# Tuning a minibinder against a Paenibacillus fibronectin type III domain protein

The surface this 82-residue minibinder covers is mostly strands and loops, with exposed hydrophobic side chains alongside lysines and arginines. It belongs to a fibronectin type III domain protein from Paenibacillus prosopidis. All structures and binding effects here are computed, so don't take them as experimental results.

Target sequence: MRWLAIVDSGVGQRPGKEVVQLYVAPQNSSIIRPIRELKDFAKFHLKVGETNQVIFRLSSRAYAYFNITTKDFIVETGTYEIQIGRSSRYIVLTEKAEVIGKKY

Starting binder: MSEKNKKRLAVFEKLKDKYFSSDQVDNLIKFAEQIDDDDEEALEDVLDVHRDNFKYNLSQVKGKPLSDEEIDKWLEEEIKKL

A model of the two together, with the target as the first chain:
Amino acid sequence: MRWLAIVDSGVGQRPGKEVVQLYVAPQNSSIIRPIRELKDFAKFHLKVGETNQVIFRLSSRAYAYFNITTKDFIVETGTYEIQIGRSSRYIVLTEKAEVIGKKY
Amino acid sequence: MSEKNKKRLAVFEKLKDKYFSSDQVDNLIKFAEQIDDDDEEALEDVLDVHRDNFKYNLSQVKGKPLSDEEIDKWLEEEIKKL
Repeated sequence: MRWLAIVDSGVGQRPGKEVVQLYVAPQNSSIIRPIRELKDFAKFHLKVGETNQVIFRLSSRAYAYFNITTKDFIVETGTYEIQIGRSSRYIVLTEKAEVIGKKY
Repeated sequence: MSEKNKKRLAVFEKLKDKYFSSDQVDNLIKFAEQIDDDDEEALEDVLDVHRDNFKYNLSQVKGKPLSDEEIDKWLEEEIKKL
């Protein structure tokens, strides 16, 4: 599954490095899971007024939890939020993903 | 990278496949490898996210919710073993 983000430097900002982060947040898990997990990121340089498009590619494994007792990866069927931002506390884009569960 | 954050990263790497999936730790290591001193705040934020992830993973193993204080104490002990 592919996710597109557009990142800009903003008006009045100087050129610099940007680190864009992608988190997956399960919305209706049947188990205790992390609120969000970092699944991808991209670092790039932007000039003042520049924009860049970032494409994140996620496999179904990105939605899996790891049962540390049984050593199995499991994807629960459900709704997941894709959160893209500059930090876990500065999310600029959210999208919903409907995922079909499976075992790996 | 500060010594504090180096030790935090080392603990999570040690916990790979015990309390984290390989993917969780590999993503953290890749992130840490691509940042520099100007990005230290971003690394601290990602480390804090992984600390919260660890809390939930350990809670799953223990079968009960764990407090922030319990997790911080546990991680401090792991740092001492480095």

Every substitution is in the binder. Each candidate is compared with the parent sequence, meaning the best design so far.

## Candidate 1: N27→L

Binder N27, in helix 2, hydrogen-bonds to the backbone of target L38. In this binder, N27→L is predicted to improve binding. Leucine lies against target L38, K39, D40 and F41, and burying that surface probably outweighs the lost hydrogen bond. The substitution carries forward.

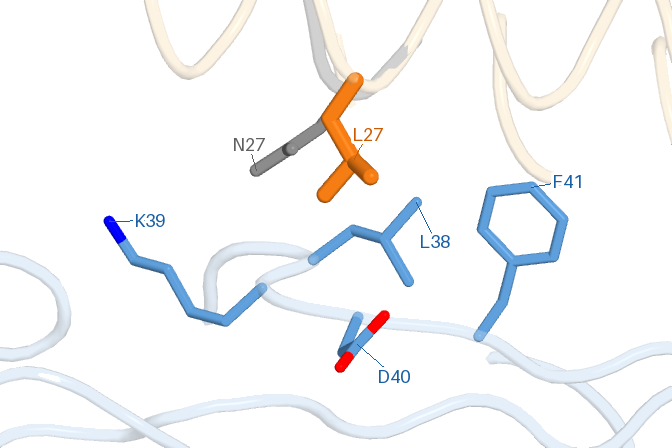
N27→L beside target L38, K39, D40 and F41, with the old side chain gray, the new one orange and target residues blue. Dashes in these pictures mark polar contacts in a single prediction; some don't hold up in repeat predictions, and the text doesn't count them.

## Candidate 2: Y56→F

Binder Y56, in helix 3, rests on the target loop from I32 to I35. With Y56→F present, the modelled grip stays about the same. Phenylalanine covers the same residues, suggesting that the hydroxyl adds little. Y56 stays.

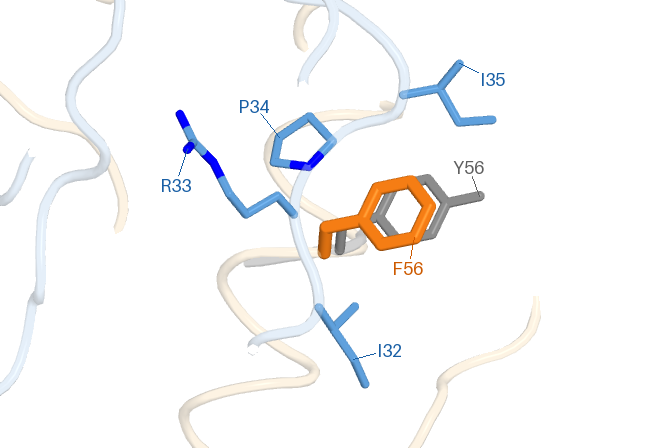
Y56→F with target I32, R33, P34 and I35.

## Candidate 3: I35→L

Binder loop residue I35 only grazes target V19 and K43. Against the parent sequence, I35→L is a predicted tie. Leucine settles onto target V19, but trading one isomer for another apparently changes too little to matter, and it isn't kept.

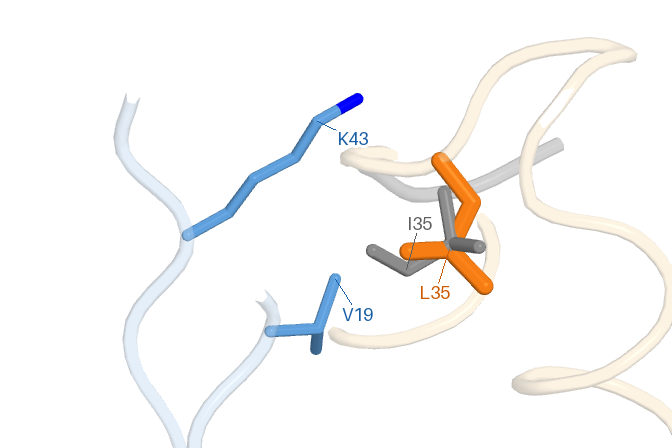
Binder I35→L with target V19 and K43.

## Candidate 4: Q60→H

Binder Q60, in helix 3, brushes target I32. Introducing Q60→H has no clear effect on predicted binding. Histidine hydrogen-bonds to the backbone of target I32, which may merely replace a bond to water. Q60 stays.

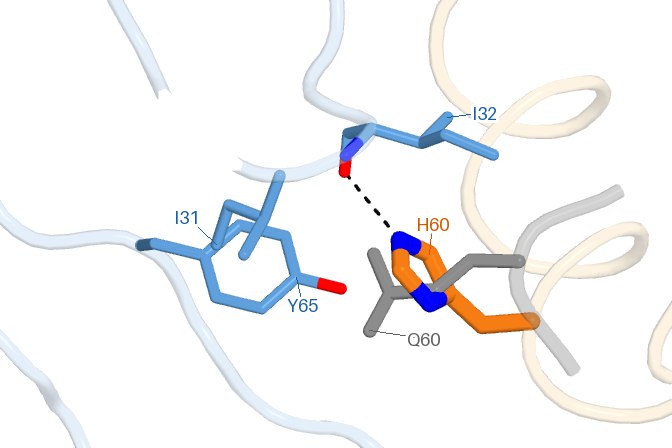
Q60→H with target I31, I32 and Y65.

## Candidate 5: Q24→V and D45→E

Binder Q24, in helix 2, hydrogen-bonds to target E37, while binder D45, in helix 3, bonds to the backbone and side chain of target S88. With Q24→V and D45→E present, the hold is expected to loosen.

Valine, whose side chain cannot hydrogen-bond, hardly reaches target E37, and the longer glutamate switches to target S87. Contacts with target K71 and L38 also drop out elsewhere. Either substitution could be responsible, and neither is kept.

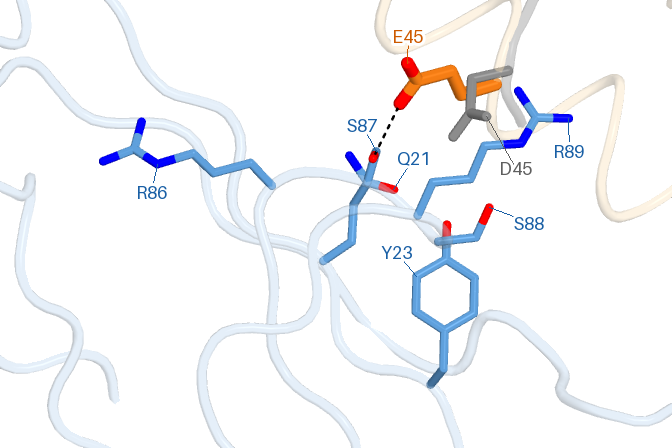
D45→E with target Q21, Y23 and R86 through R89.

## Candidate 6: D36→E and D39→E

Binder loop residues D36 and D39 form salt bridges in the starting model but have no stable target partner in the parent sequence. Comparing D36→E plus D39→E with that parent, the predicted advantage goes to the candidate.

E36 forms salt bridges with target K17 and K43, while E39 leans on K17 and pairs with K43. The extra methylene probably helps the acids reach these lysines. Both carry forward, with their separate contributions unknown.

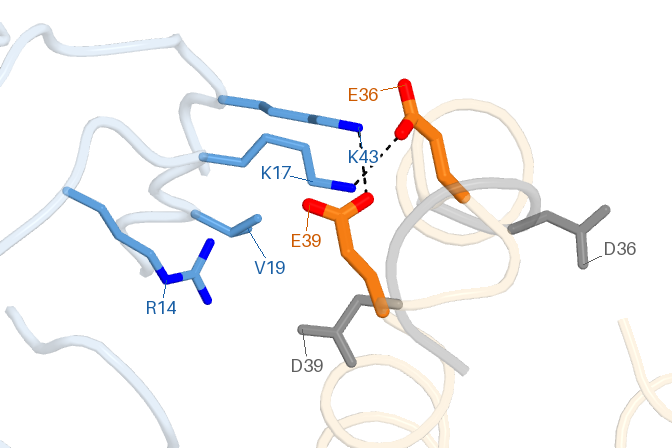
D36→E and D39→E with target R14, K17, V19 and K43.

## Candidate 7: Y19→E

Binder loop residue Y19 sits against target I68. Introducing Y19→E leaves computed binding about level. Glutamate finds no lasting partner, but binder F20 picks up target F66 and I68, perhaps compensating. Y19 stays.

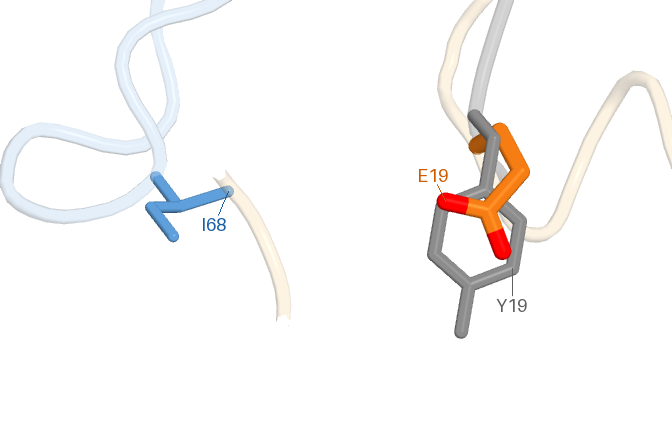
Y19→E with target I68.

## Candidate 8: F31→Y

Binder F31, in helix 2, nestles against target V19, Q21 and F41. With F31→Y in place, the predicted hold weakens. Tyrosine keeps target F41 and hydrogen-bonds to Q21 but loses V19, and binder E36 loses its salt bridge to target K43. The hydroxyl likely displaces the ring from a partly hydrophobic seat. F31 stays.

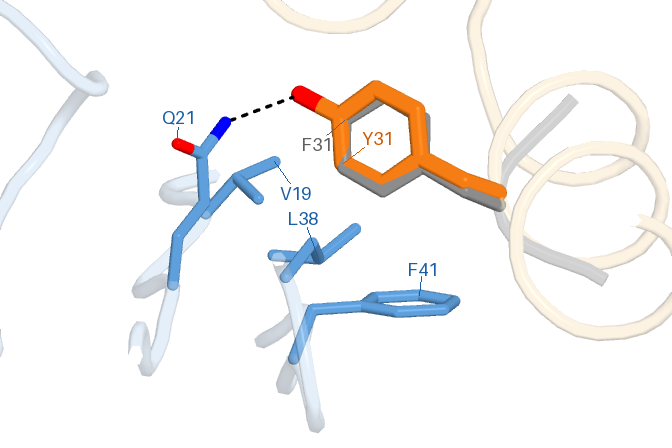
F31→Y with target V19, Q21, L38 and F41.

## Candidate 9: L27→S

Binder L27 covers the target strand from L38 to F41. Set against L27→S, the parent sequence has a large predicted advantage. Serine bonds to the backbone of target L38, as asparagine does, but gives up leucine's packing. Both polar residues trail leucine, which suggests that nonpolar coverage matters more here. L27 stays.

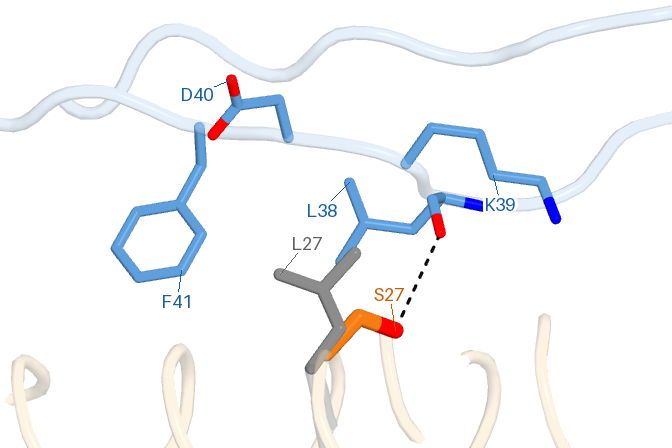
L27→S with target L38, K39, D40 and F41.

## Candidate 10: K64→E

Binder K64 lies in a loop with no persistent target contact. In this binder, K64→E has essentially no modelled effect. Glutamate finds no partner either, so the charge reversal is probably too remote to matter. It isn't kept.

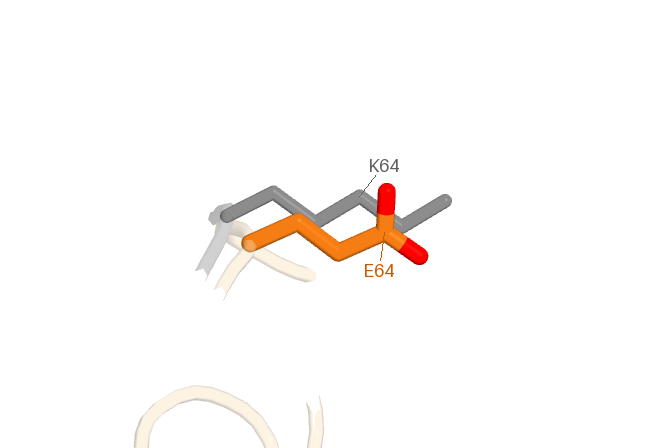
K64→E, with no target residue near enough to draw.

## Candidate 11: E36→Y and V46→N

Binder E36 pairs with target K17 and K43, while binder V46, in helix 3, skims target Q21, Y23 and L38. With E36→Y and V46→N present, the hold is predicted to loosen sharply.

Tyrosine rests on target K17 without either salt bridge, and binder E39 also loses both lysines. Asparagine bonds to target Y23 and contacts L38, while binder D45 loses its bond to the target S88 backbone. Lost charge pairing is a plausible cause, but the substitutions aren't tested separately. Both are dropped.

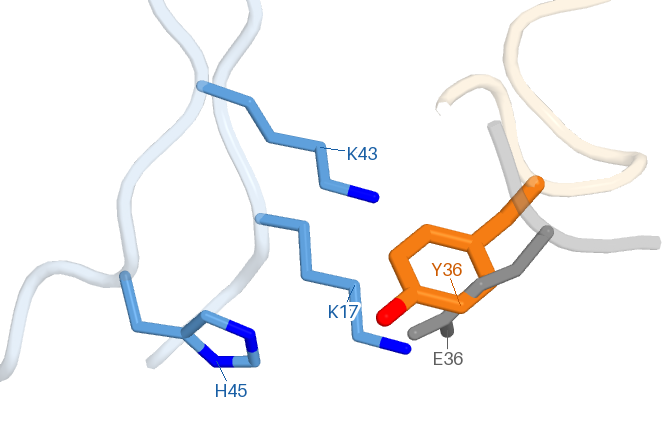
E36→Y with target K17, K43 and H45.

## Candidate 12: H50→Y

Binder H50, in helix 3, leans on target L38. Between H50→Y and the parent sequence, the prediction favors the candidate. Tyrosine contacts the same leucine, while binder Q24 gains hydrogen bonds to target K39 and the L38 backbone. The larger ring may cover the leucine better, though the benefit could be indirect. Y50 carries forward.

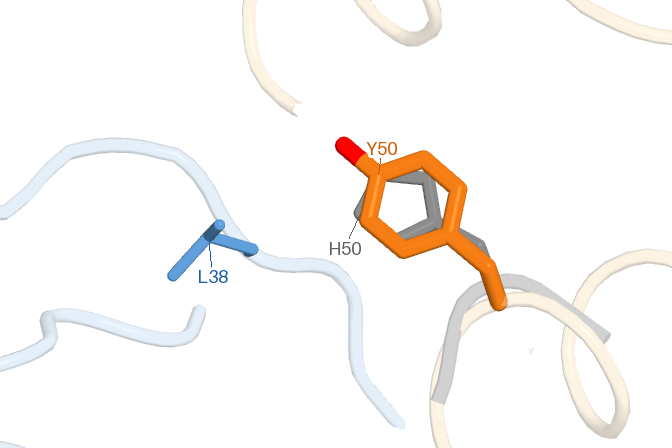
H50→Y with target L38.

## Candidate 13: Q34→K

Binder Q34, in helix 2, touches target F41 and bonds through its own backbone to target K43. Introducing Q34→K makes little difference to predicted binding. Lysine preserves both contacts, presumably because neither needs the side-chain amide. Q34 stays.

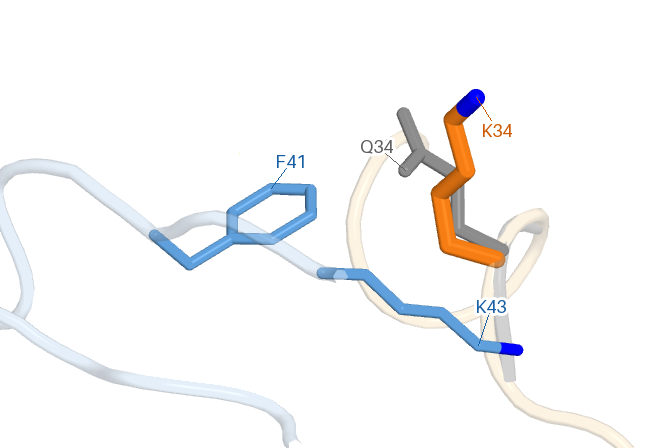
Q34→K with target F41 and K43.

## Candidate 14: Q60→P

In the current parent sequence, binder Q60 hydrogen-bonds to the backbone of target I32. With Q60→P present, the grip is expected to hold steady. Proline loses that bond and meets target I68, which binder Y19 also gains and binder V61 releases. These exchanges may cancel out. Q60 stays.

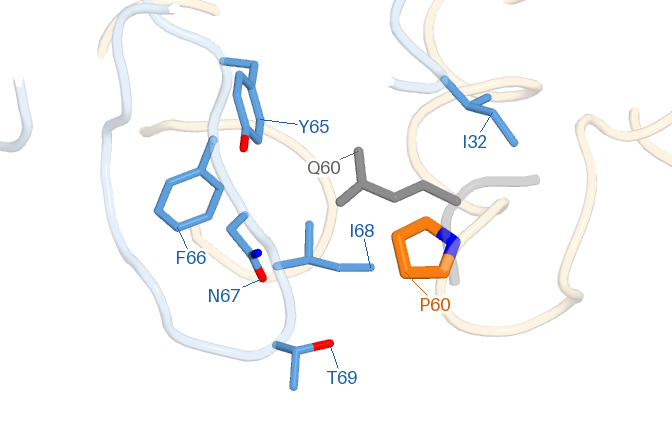
Q60→P with target I32 and Y65 through T69.

## Candidate 15: S59→L

Binder S59, in helix 3, makes glancing contact with target I32. S59→L versus the parent sequence is a computed draw. Leucine sits against that isoleucine, but binder Q60 loses its hydrogen bond there, possibly offsetting the gain. S59 stays.

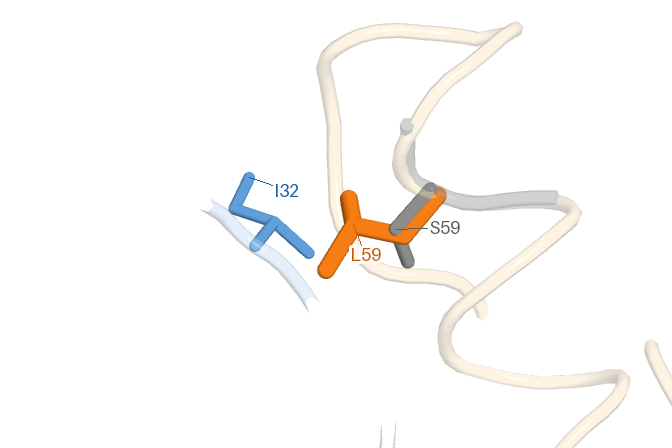
S59→L with target I32.

## Candidate 16: D45→V

Binder D45 lies against target S87 and hydrogen-bonds to the backbone and side chain of S88. In this binder, D45→V is predicted to impair binding severely. Valine only skims target Q21, Y23 and S87, and binder Y50, N53 and Q60 lose contacts farther along helix 3. Aspartate's hydrogen bonds seem to anchor that helix. D45 stays.

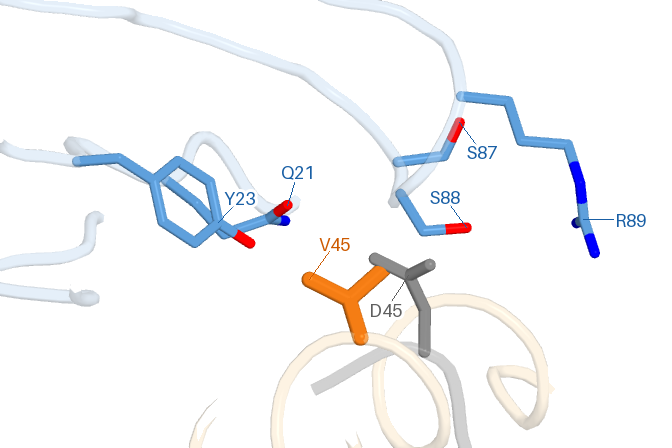
D45→V with target Q21, Y23, S87, S88 and R89.

## Candidate 17: L27→F and D45→E

Binder L27 contacts target L38, K39 and F41, while binder D45 engages target S87 and S88. With L27→F and D45→E together, the modelled hold is far weaker.

Phenylalanine still covers leucine's patch, but binder Q24 loses its hydrogen bonds and binder K30 leaves target F41. Glutamate again trades target S88 for S87. The ring may crowd its neighbors, the acid may be too long, or both. Neither is kept.

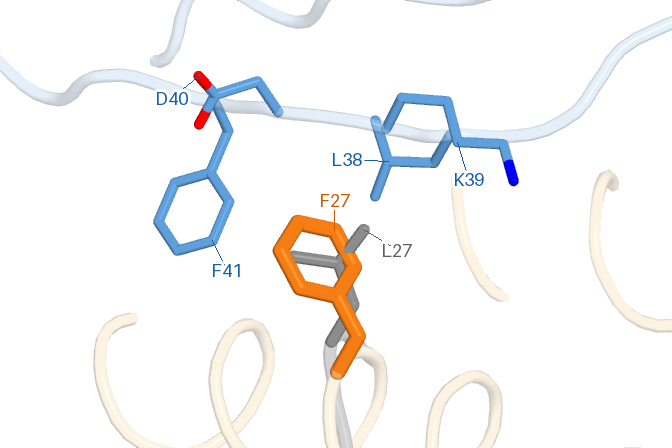
L27→F with target L38, K39, D40 and F41.

## What this target wants from a binder

The best design is candidate 12, which combines N27→L, D36→E, D39→E and H50→Y. It is predicted to bind far better than the starting design, with a confidently modelled interface.

Final binder: MSEKNKKRLAVFEKLKDKYFSSDQVDLLIKFAEQIEDDEEEALEDVLDVYRDNFKYNLSQVKGKPLSDEEIDKWLEEEIKKL

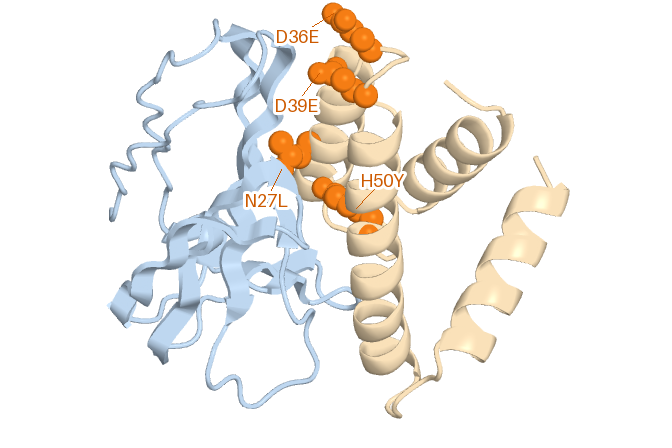
The final complex, with the target pale blue, the binder pale orange and side chains that differ from the start as orange spheres.

The predictions favor a hydrophobic center over target V19, L38 and F41, supplied by leucine at binder position 27, phenylalanine at 31 and tyrosine at 50. Beside it, they favor glutamates at binder 36 and 39, as a pair, facing target K17 and K43, and a short aspartate at binder 45 to hydrogen-bond with target S88. Either tyrosine or phenylalanine at binder 56 suits the target loop from I32 to I35.

They argue against small polar residues at binder 27, a ring hydroxyl at 31 and valine at 45. Also disfavored are E36→Y with V46→N, and D45→E with either Q24→V or L27→F, though that evidence applies only to the pairs. The substitutions tried at binder 19, 34, 35, 59, 60 and 64 leave predicted binding about the same, even where they add a contact.